Researcher: The target is a DUF4406 domain-containing protein from Archaea: MKSVFLAGSRKFFDDIEKSVLVLKNNNINVATAGKWDNTQEDSLESEKSALLRAFKEIDRSDIVYIYAVEGHIGKTVAMEIAYAYARKKELIALHEIEDFSAQALISKVIDISELVEYCK

The starting binder is a nanobody, numbered sequentially rather than by an antibody scheme: QVQLVESGGGLVQAGGSLRLSCAASGRLSDVYATGWFRQAPGKEREFVAVVSSRDGITDYAHSVKGRFTISRDNAKNTVYLQMNSLKPEDTAVYYCGVRVATDDDGSITYWGQGTQVTVSS

The two are predicted to dock like this:
């Protein structure tokens, strides 16, 4: 059973949380960046801590899945993609990513239901 | 900017109940979640409960699950925390927080000034 780190913009928060539940209900280990429960004041230090926490979760995952609705990612997800690629993680996206450099690192474009089957 | 006003705190006996309110105003369009956090003297602020803005998805800290319930009244831009079976260790200043999505996949958090909850034995 493959494990997943699910990344994406907070703009897609509810859809990401629903996707987490789908993966969990299919017995797939899934992690997210976890800023939902972060209690730190907004600062450079808190942003660094959040990014390093995401990197740690990526290290523990087999797949990094990018929830890029209509191909949208921001700079933070782009950094997570680059880190995941350097760590030899399989990079999969919901939709083809608009940023050409980021898309160049993606190996598959499949939806959540296809991801569930892929992880089995 | 978002402004948050907490209310409903006070002194209560162990085993009792309180209901906290968090009224939000300002630019709310990119708020994706509203939550309750608490800080006891000498301790770090900790997560208590959260509700998502679109679909009302909730989550709770393990220490309060089954005792606390978060809910949202979208018409009033108000989020509530119903606290039941209160324990002395629930004593803290309770803060409402909102998370606003940014274009760079992150968020900005706005905090209220807090409301004191004291649970006596």
């Amino acid at each position: 059973m493959k494990s997943v780190f699910l990344a994406g913009s907070r703009k897609f928060f509810d859809d990401i949380e629903k996707s987490v539940l789908v993966l969990k209900n299919n017995n797939i280990n899934v992690a997210t960046a976890g800023k939902w429960d972060n209690t730190q004041e907004d600062s450079l230090e808190s942003e660094k801590s959040a990014l390093l926490r995401a990197f740690k979760e990526i290290d523990r995952s087999d797949i990094v899945y990018i929830y890029a609705v209509e191909g949208h990612i921001g700079k933070t997800v782009a950094m997570e993609i680059a880190y995941a690629y350097a760590r030899k993680k399989e990079l999969i996206a919901l939709h083809e990513i608009e940023d050409f450099s980021a898309q160049a690192l993606i190996s598959k474009v499949i939806d959540i239901s296809e991801l569930v089957e892929y992880c089995k | 900017q978002v402004q948050l006003v907490e209310s409903g705190g006070g002194l209560v006996q162990a085993g009792g109940s309180l209901r906290l309110s968090c009224a939000a105003s300002g630019r709310l369009s990119d708020v994706y979640a509203t939550g309750w956090f608490r800080q006891a003297p000498g301790k770090e602020r900790e997560f208590v409960a959260v509700v998502s803005s679109r679909d009302g998805i909730t989550d709770y800290a393990h220490s309060v699950k089954g005792r606390f319930t978060i809910s949202r009244d979208n018409a009033k831009n108000t989020v509530y925390l119903q606290m039941n079976s209160l324990k002395p260790e629930d004593t803290a200043v309770y803060y409402c927080g909102v998370r606003v999505a940014t274009d760079d996949d992150g968020s900005i958090t706005y905090w209220g000034q807090g409301t004191q909850v004291t649970v006596s034995s």

How does it sit?

Modeller: All structures and outcomes here are computed predictions, plausible but untested by experiment. The binder's CDR1 rests on target R10, F13 and W36, and CDR2 meets the helix bearing D14, D15 and K18. CDR3 reaches target S9 to K11, K35 to N38 and G74 to V77, while the framework covers target D37 and T39.

Researcher: Does the nanobody bind better with D105N?

Modeller: No, it is predicted to bind worse. In CDR3, aspartate hydrogen-bonds to the target backbone from G74 to V77, where a helix begins. Asparagine bonds to the backbone of target S9 and R10 instead, and binder D103 loses its salt bridge to target K11. The helix start probably prefers a negative charge.

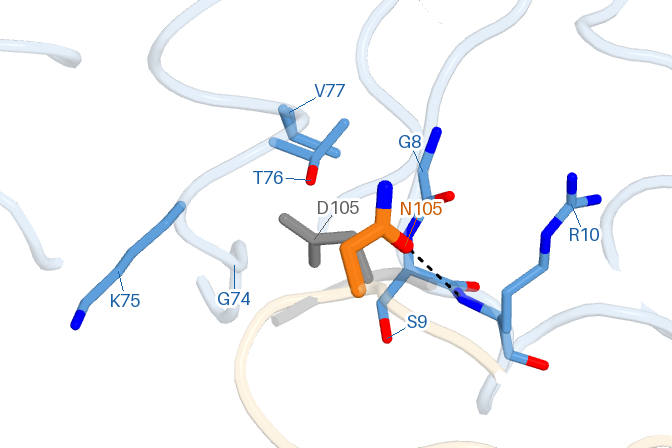
D105N near target S9, R10 and G74 to V77, with the old side chain gray, the new one orange and target residues blue. In every panel, a dashed line is a polar contact in that particular model; a bond that most other predictions lack is treated as absent in the text.

Researcher: Tell me if G56E+R99W+S107P compromises binding.

Modeller: Yes, predicted binding is badly compromised, and the pose shifts. In CDR3, tryptophan keeps R99's contact with target W36 but loses its hydrogen bonds to the backbone of K35, W36 and N38. Binder positions 56 and 107 hardly meet the target before or after, though either substitution could reshape its loop.

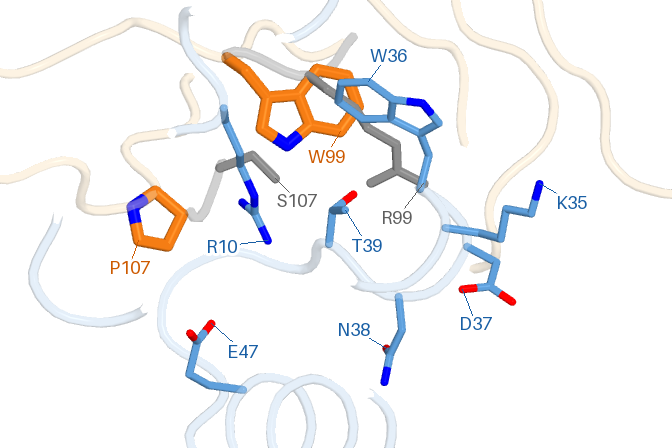
R99W and S107P with target R10, K35 to T39 and E47.

Researcher: Is it correct that Y32T+D105E outperforms the running best?

Modeller: No, it is predicted to underperform by far, with no reliable placement on the target. It removes the CDR1 ring lying against target R10 and F13 and lengthens the acid that fits against G74 to V77. Either could be responsible.

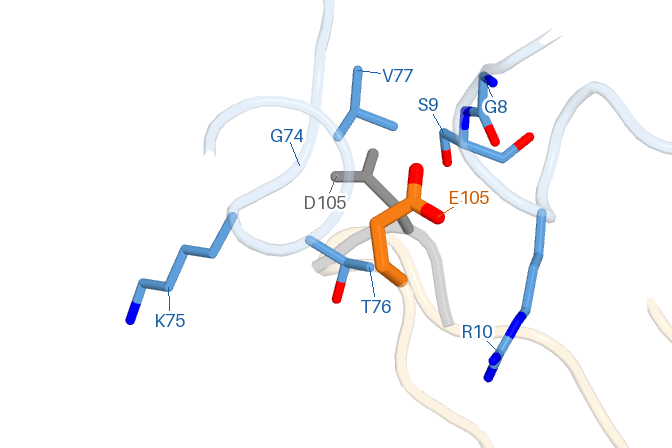
D105E with target G8 to R10 and G74 to V77.

Researcher: V50S+D55E+D104A would impair recognition. True?

Modeller: True, modelled recognition is impaired. In CDR2, serine keeps little of V50's packing against target W36, and E55 still touches target K18 but lacks the salt bridge. In CDR3, A104 retains a backbone hydrogen bond to target T76 but loses contact with K75. These losses cannot be weighed separately.

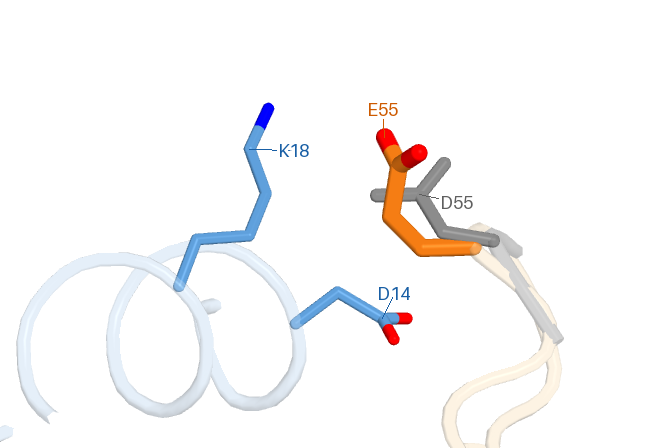
D55E beside target D14 and K18.

Researcher: What happens to binding with A33V+I57V?

Modeller: Predicted binding increases, and this variant replaces the start as the running best. In CDR1, valine reaches target F13 as well as W36, while the shorter V57 in CDR2 nearly leaves target D14. Binder D59 also gains contact with target K35. Filling space between the aromatic rings plausibly helps, although neither substitution appears alone.

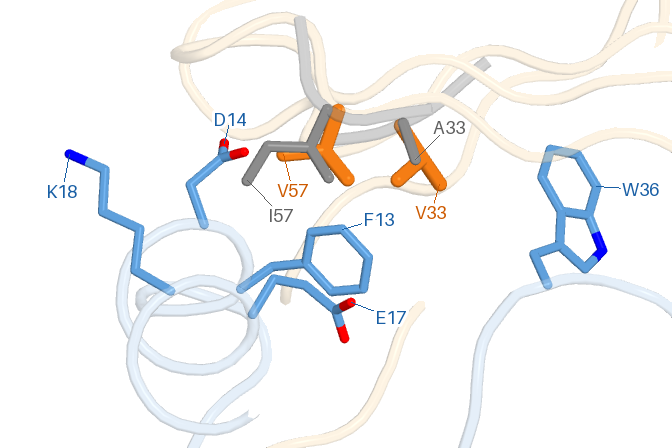
A33V and I57V with target F13, D14, E17, K18 and W36.

Researcher: Does adding R54W+D105N make it bind better?

Modeller: No, it is predicted to be far worse, without a dependable pose. The substitutions remove the CDR2 charge that pairs with target D15 and the CDR3 charge beside target G74 to V77. D105N is already unfavorable alone, so tryptophan's share is unclear.

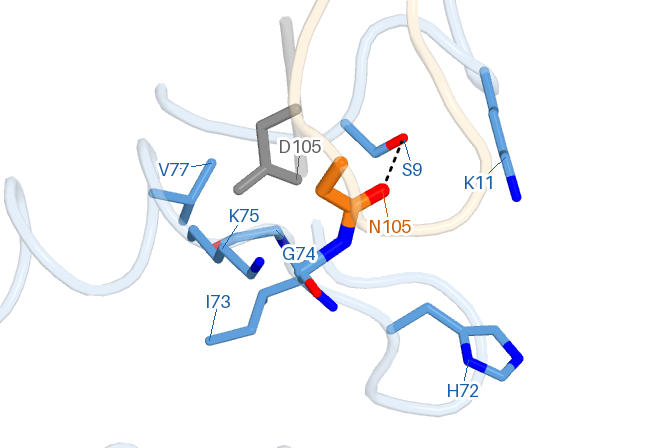
D105N among target S9, K11, H72 to K75 and V77.

Researcher: Does D59T compromise binding?

Modeller: Yes, severely, in the prediction. This CDR2 aspartate rests against target K35, and threonine hydrogen-bonds to that same lysine. Losing a negative charge near it may matter, but the contacts don't explain so large a drop.

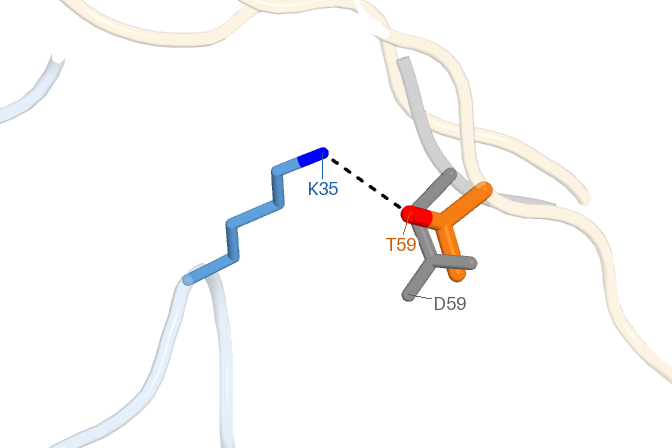
D59T beside target K35.

Researcher: Would it be correct to say T102G outperforms the running best?

Modeller: No, it is computed to fall far behind, with no trustworthy pose. T102 only grazes target S9 and K11, so direct contacts explain little. Glycine may make CDR3 too flexible to hold the neighboring residues in place.

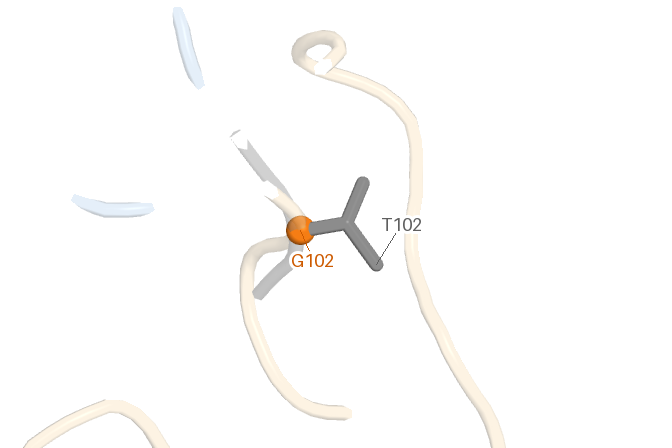
T102G, with no target residue close enough to be drawn.

Researcher: S53R would impair recognition. True?

Modeller: Not true; predicted recognition improves, and S53R joins the running best. Both side chains at this CDR2 position merely brush target D14. A backbone hydrogen bond to D14 passes from binder R54 to D55, which doesn't clearly account for the gain.

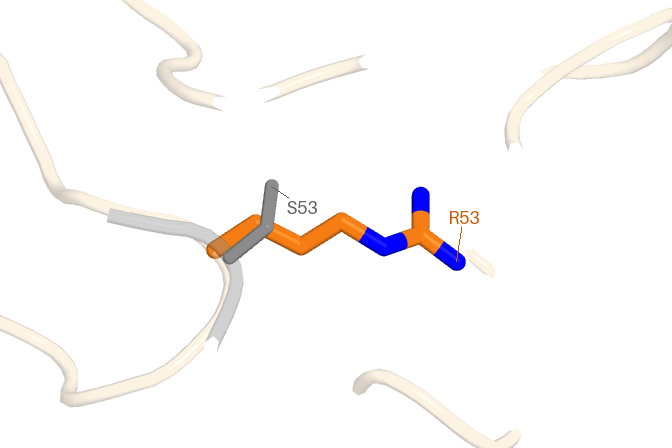
S53R, with no target residue near enough to show.

Researcher: What does R99K+D104E+G106N do to binding?

Modeller: Binding is expected to increase, and all three carry forward. K99 stays against target W36 and hydrogen-bonds to N38. E104 keeps the backbone bonding to target T76 and adds a salt bridge and a hydrogen bond with K75, perhaps through its longer reach. N106, like the glycine, makes only glancing contact. Binder D105 loses its bonds to the backbone of target K75 and T76, so there is a trade, and no single substitution can take the credit.

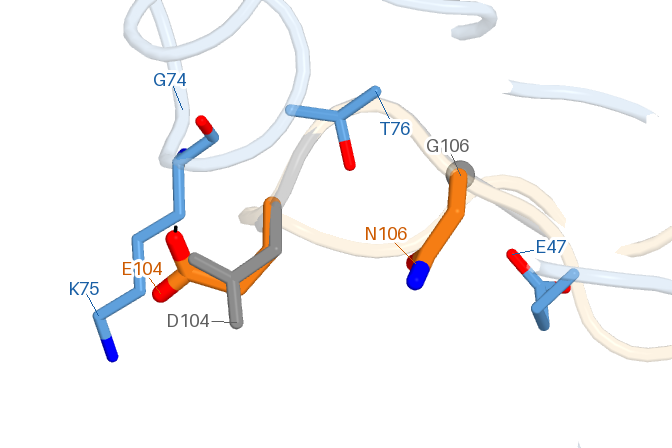
D104E and G106N with target E47 and G74 to T76.

Researcher: Does it bind better with Y32L?

Modeller: No, modelled binding is far worse. Tyrosine hydrogen-bonds to target R10 and lies against R10 and F13. Leucine touches R10 and W36 instead, the pose shifts, and binder V33 also loses target F13. The ring and its hydroxyl seem to help position CDR1.

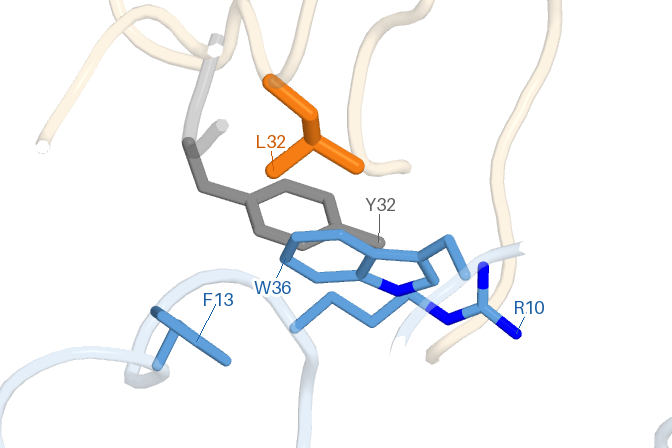
Y32L with target R10, F13 and W36.

Researcher: Tell me whether D55S+V98L+A101F compromises binding.

Modeller: Yes, predicted binding suffers greatly, and no convincing pose emerges. Serine cannot keep D55's salt bridge to target K18, and phenylalanine may crowd the spot where A101 meets target R10 and K11. V98 scarcely reaches target W36. Any of the three could contribute.

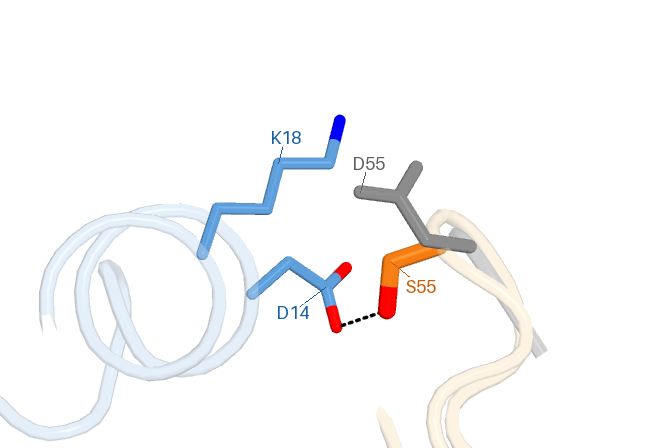
D55S beside target D14 and K18.

Researcher: Is it correct that R54Y outperforms the running best?

Modeller: No, it is predicted to underperform by a wide margin, with its placement uncertain. Arginine lies against target D14 and forms a salt bridge with D15. This acidic patch probably favors a positive, flexible side chain over a neutral ring, despite target K18 nearby.

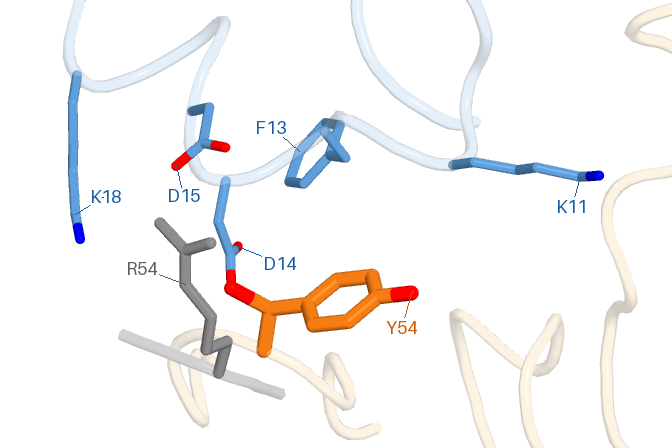
R54Y with target K11, F13, D14, D15 and K18.

Researcher: V33I+R54K+N106Y would impair recognition. True?

Modeller: Not true; computed recognition stays about steady, so the running best is unchanged. I33 keeps target F13 and W36 and adds K35, K54 preserves the salt bridge to target D15, and binder position 106 remains peripheral. That fits the idea that charge matters at 54.

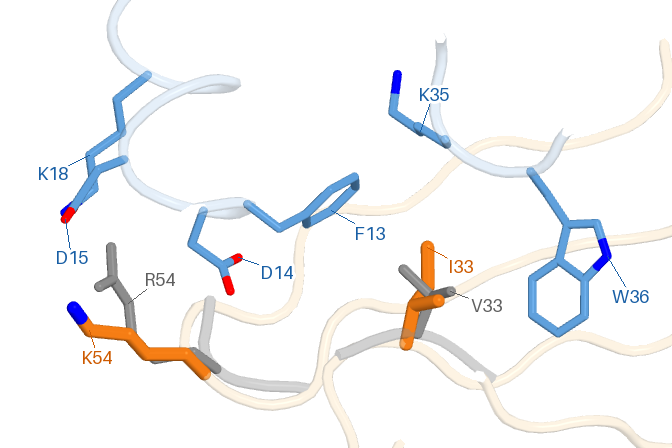
V33I and R54K with target F13 to D15, K18, K35 and W36.

Researcher: What happens to binding with K99N?

Modeller: Predicted binding decreases sharply. Lysine contacts target W36 and N38, whereas asparagine, in a different pose, meets target E17 and L21. A short, neutral side chain apparently cannot maintain the original arrangement.

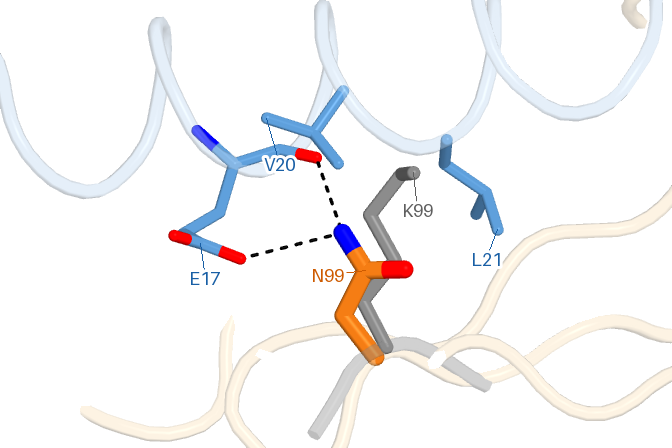
K99N near target E17, V20 and L21, with the old binder laid onto the new pose.

Researcher: Which design is best overall?

Modeller: The one carrying A33V+S53R+I57V+R99K+D104E+G106N, predicted to bind far better than the start, with a confidently modelled interface: QVQLVESGGGLVQAGGSLRLSCAASGRLSDVYVTGWFRQAPGKEREFVAVVSRRDGVTDYAHSVKGRFTISRDNAKNTVYLQMNSLKPEDTAVYYCGVKVATDEDNSITYWGQGTQVTVSS

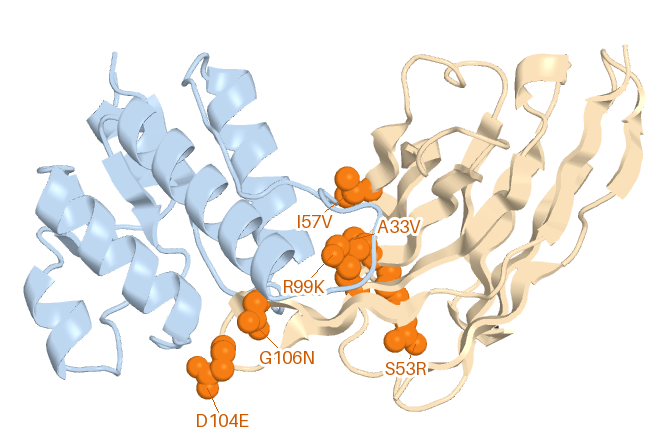
The whole final complex, with the target pale blue, the binder pale orange and side chains that differ from the start as orange spheres.

Researcher: What does this target want from a binder?

Modeller: The predictions favor hydrophobic packing surrounded by matched charges. On the binder, that means tyrosine at 32 against target R10 and F13, valine or possibly isoleucine at 33 against target F13 and W36, and a long, positive side chain at 99 beside W36. They also favor a positive charge at 54 for target D15, aspartate at 59 by target K35, and aspartate at 105 for the backbone around target G74 to V77.

Binder D55 and E104 pair with target K18 and K75, though their support comes only from combined substitutions. Arginine at 53 is favored without a clear contact to explain it. The predictions argue against neutralizing the charged positions, putting aromatic rings at 54 or probably 99, and introducing glycine at 102.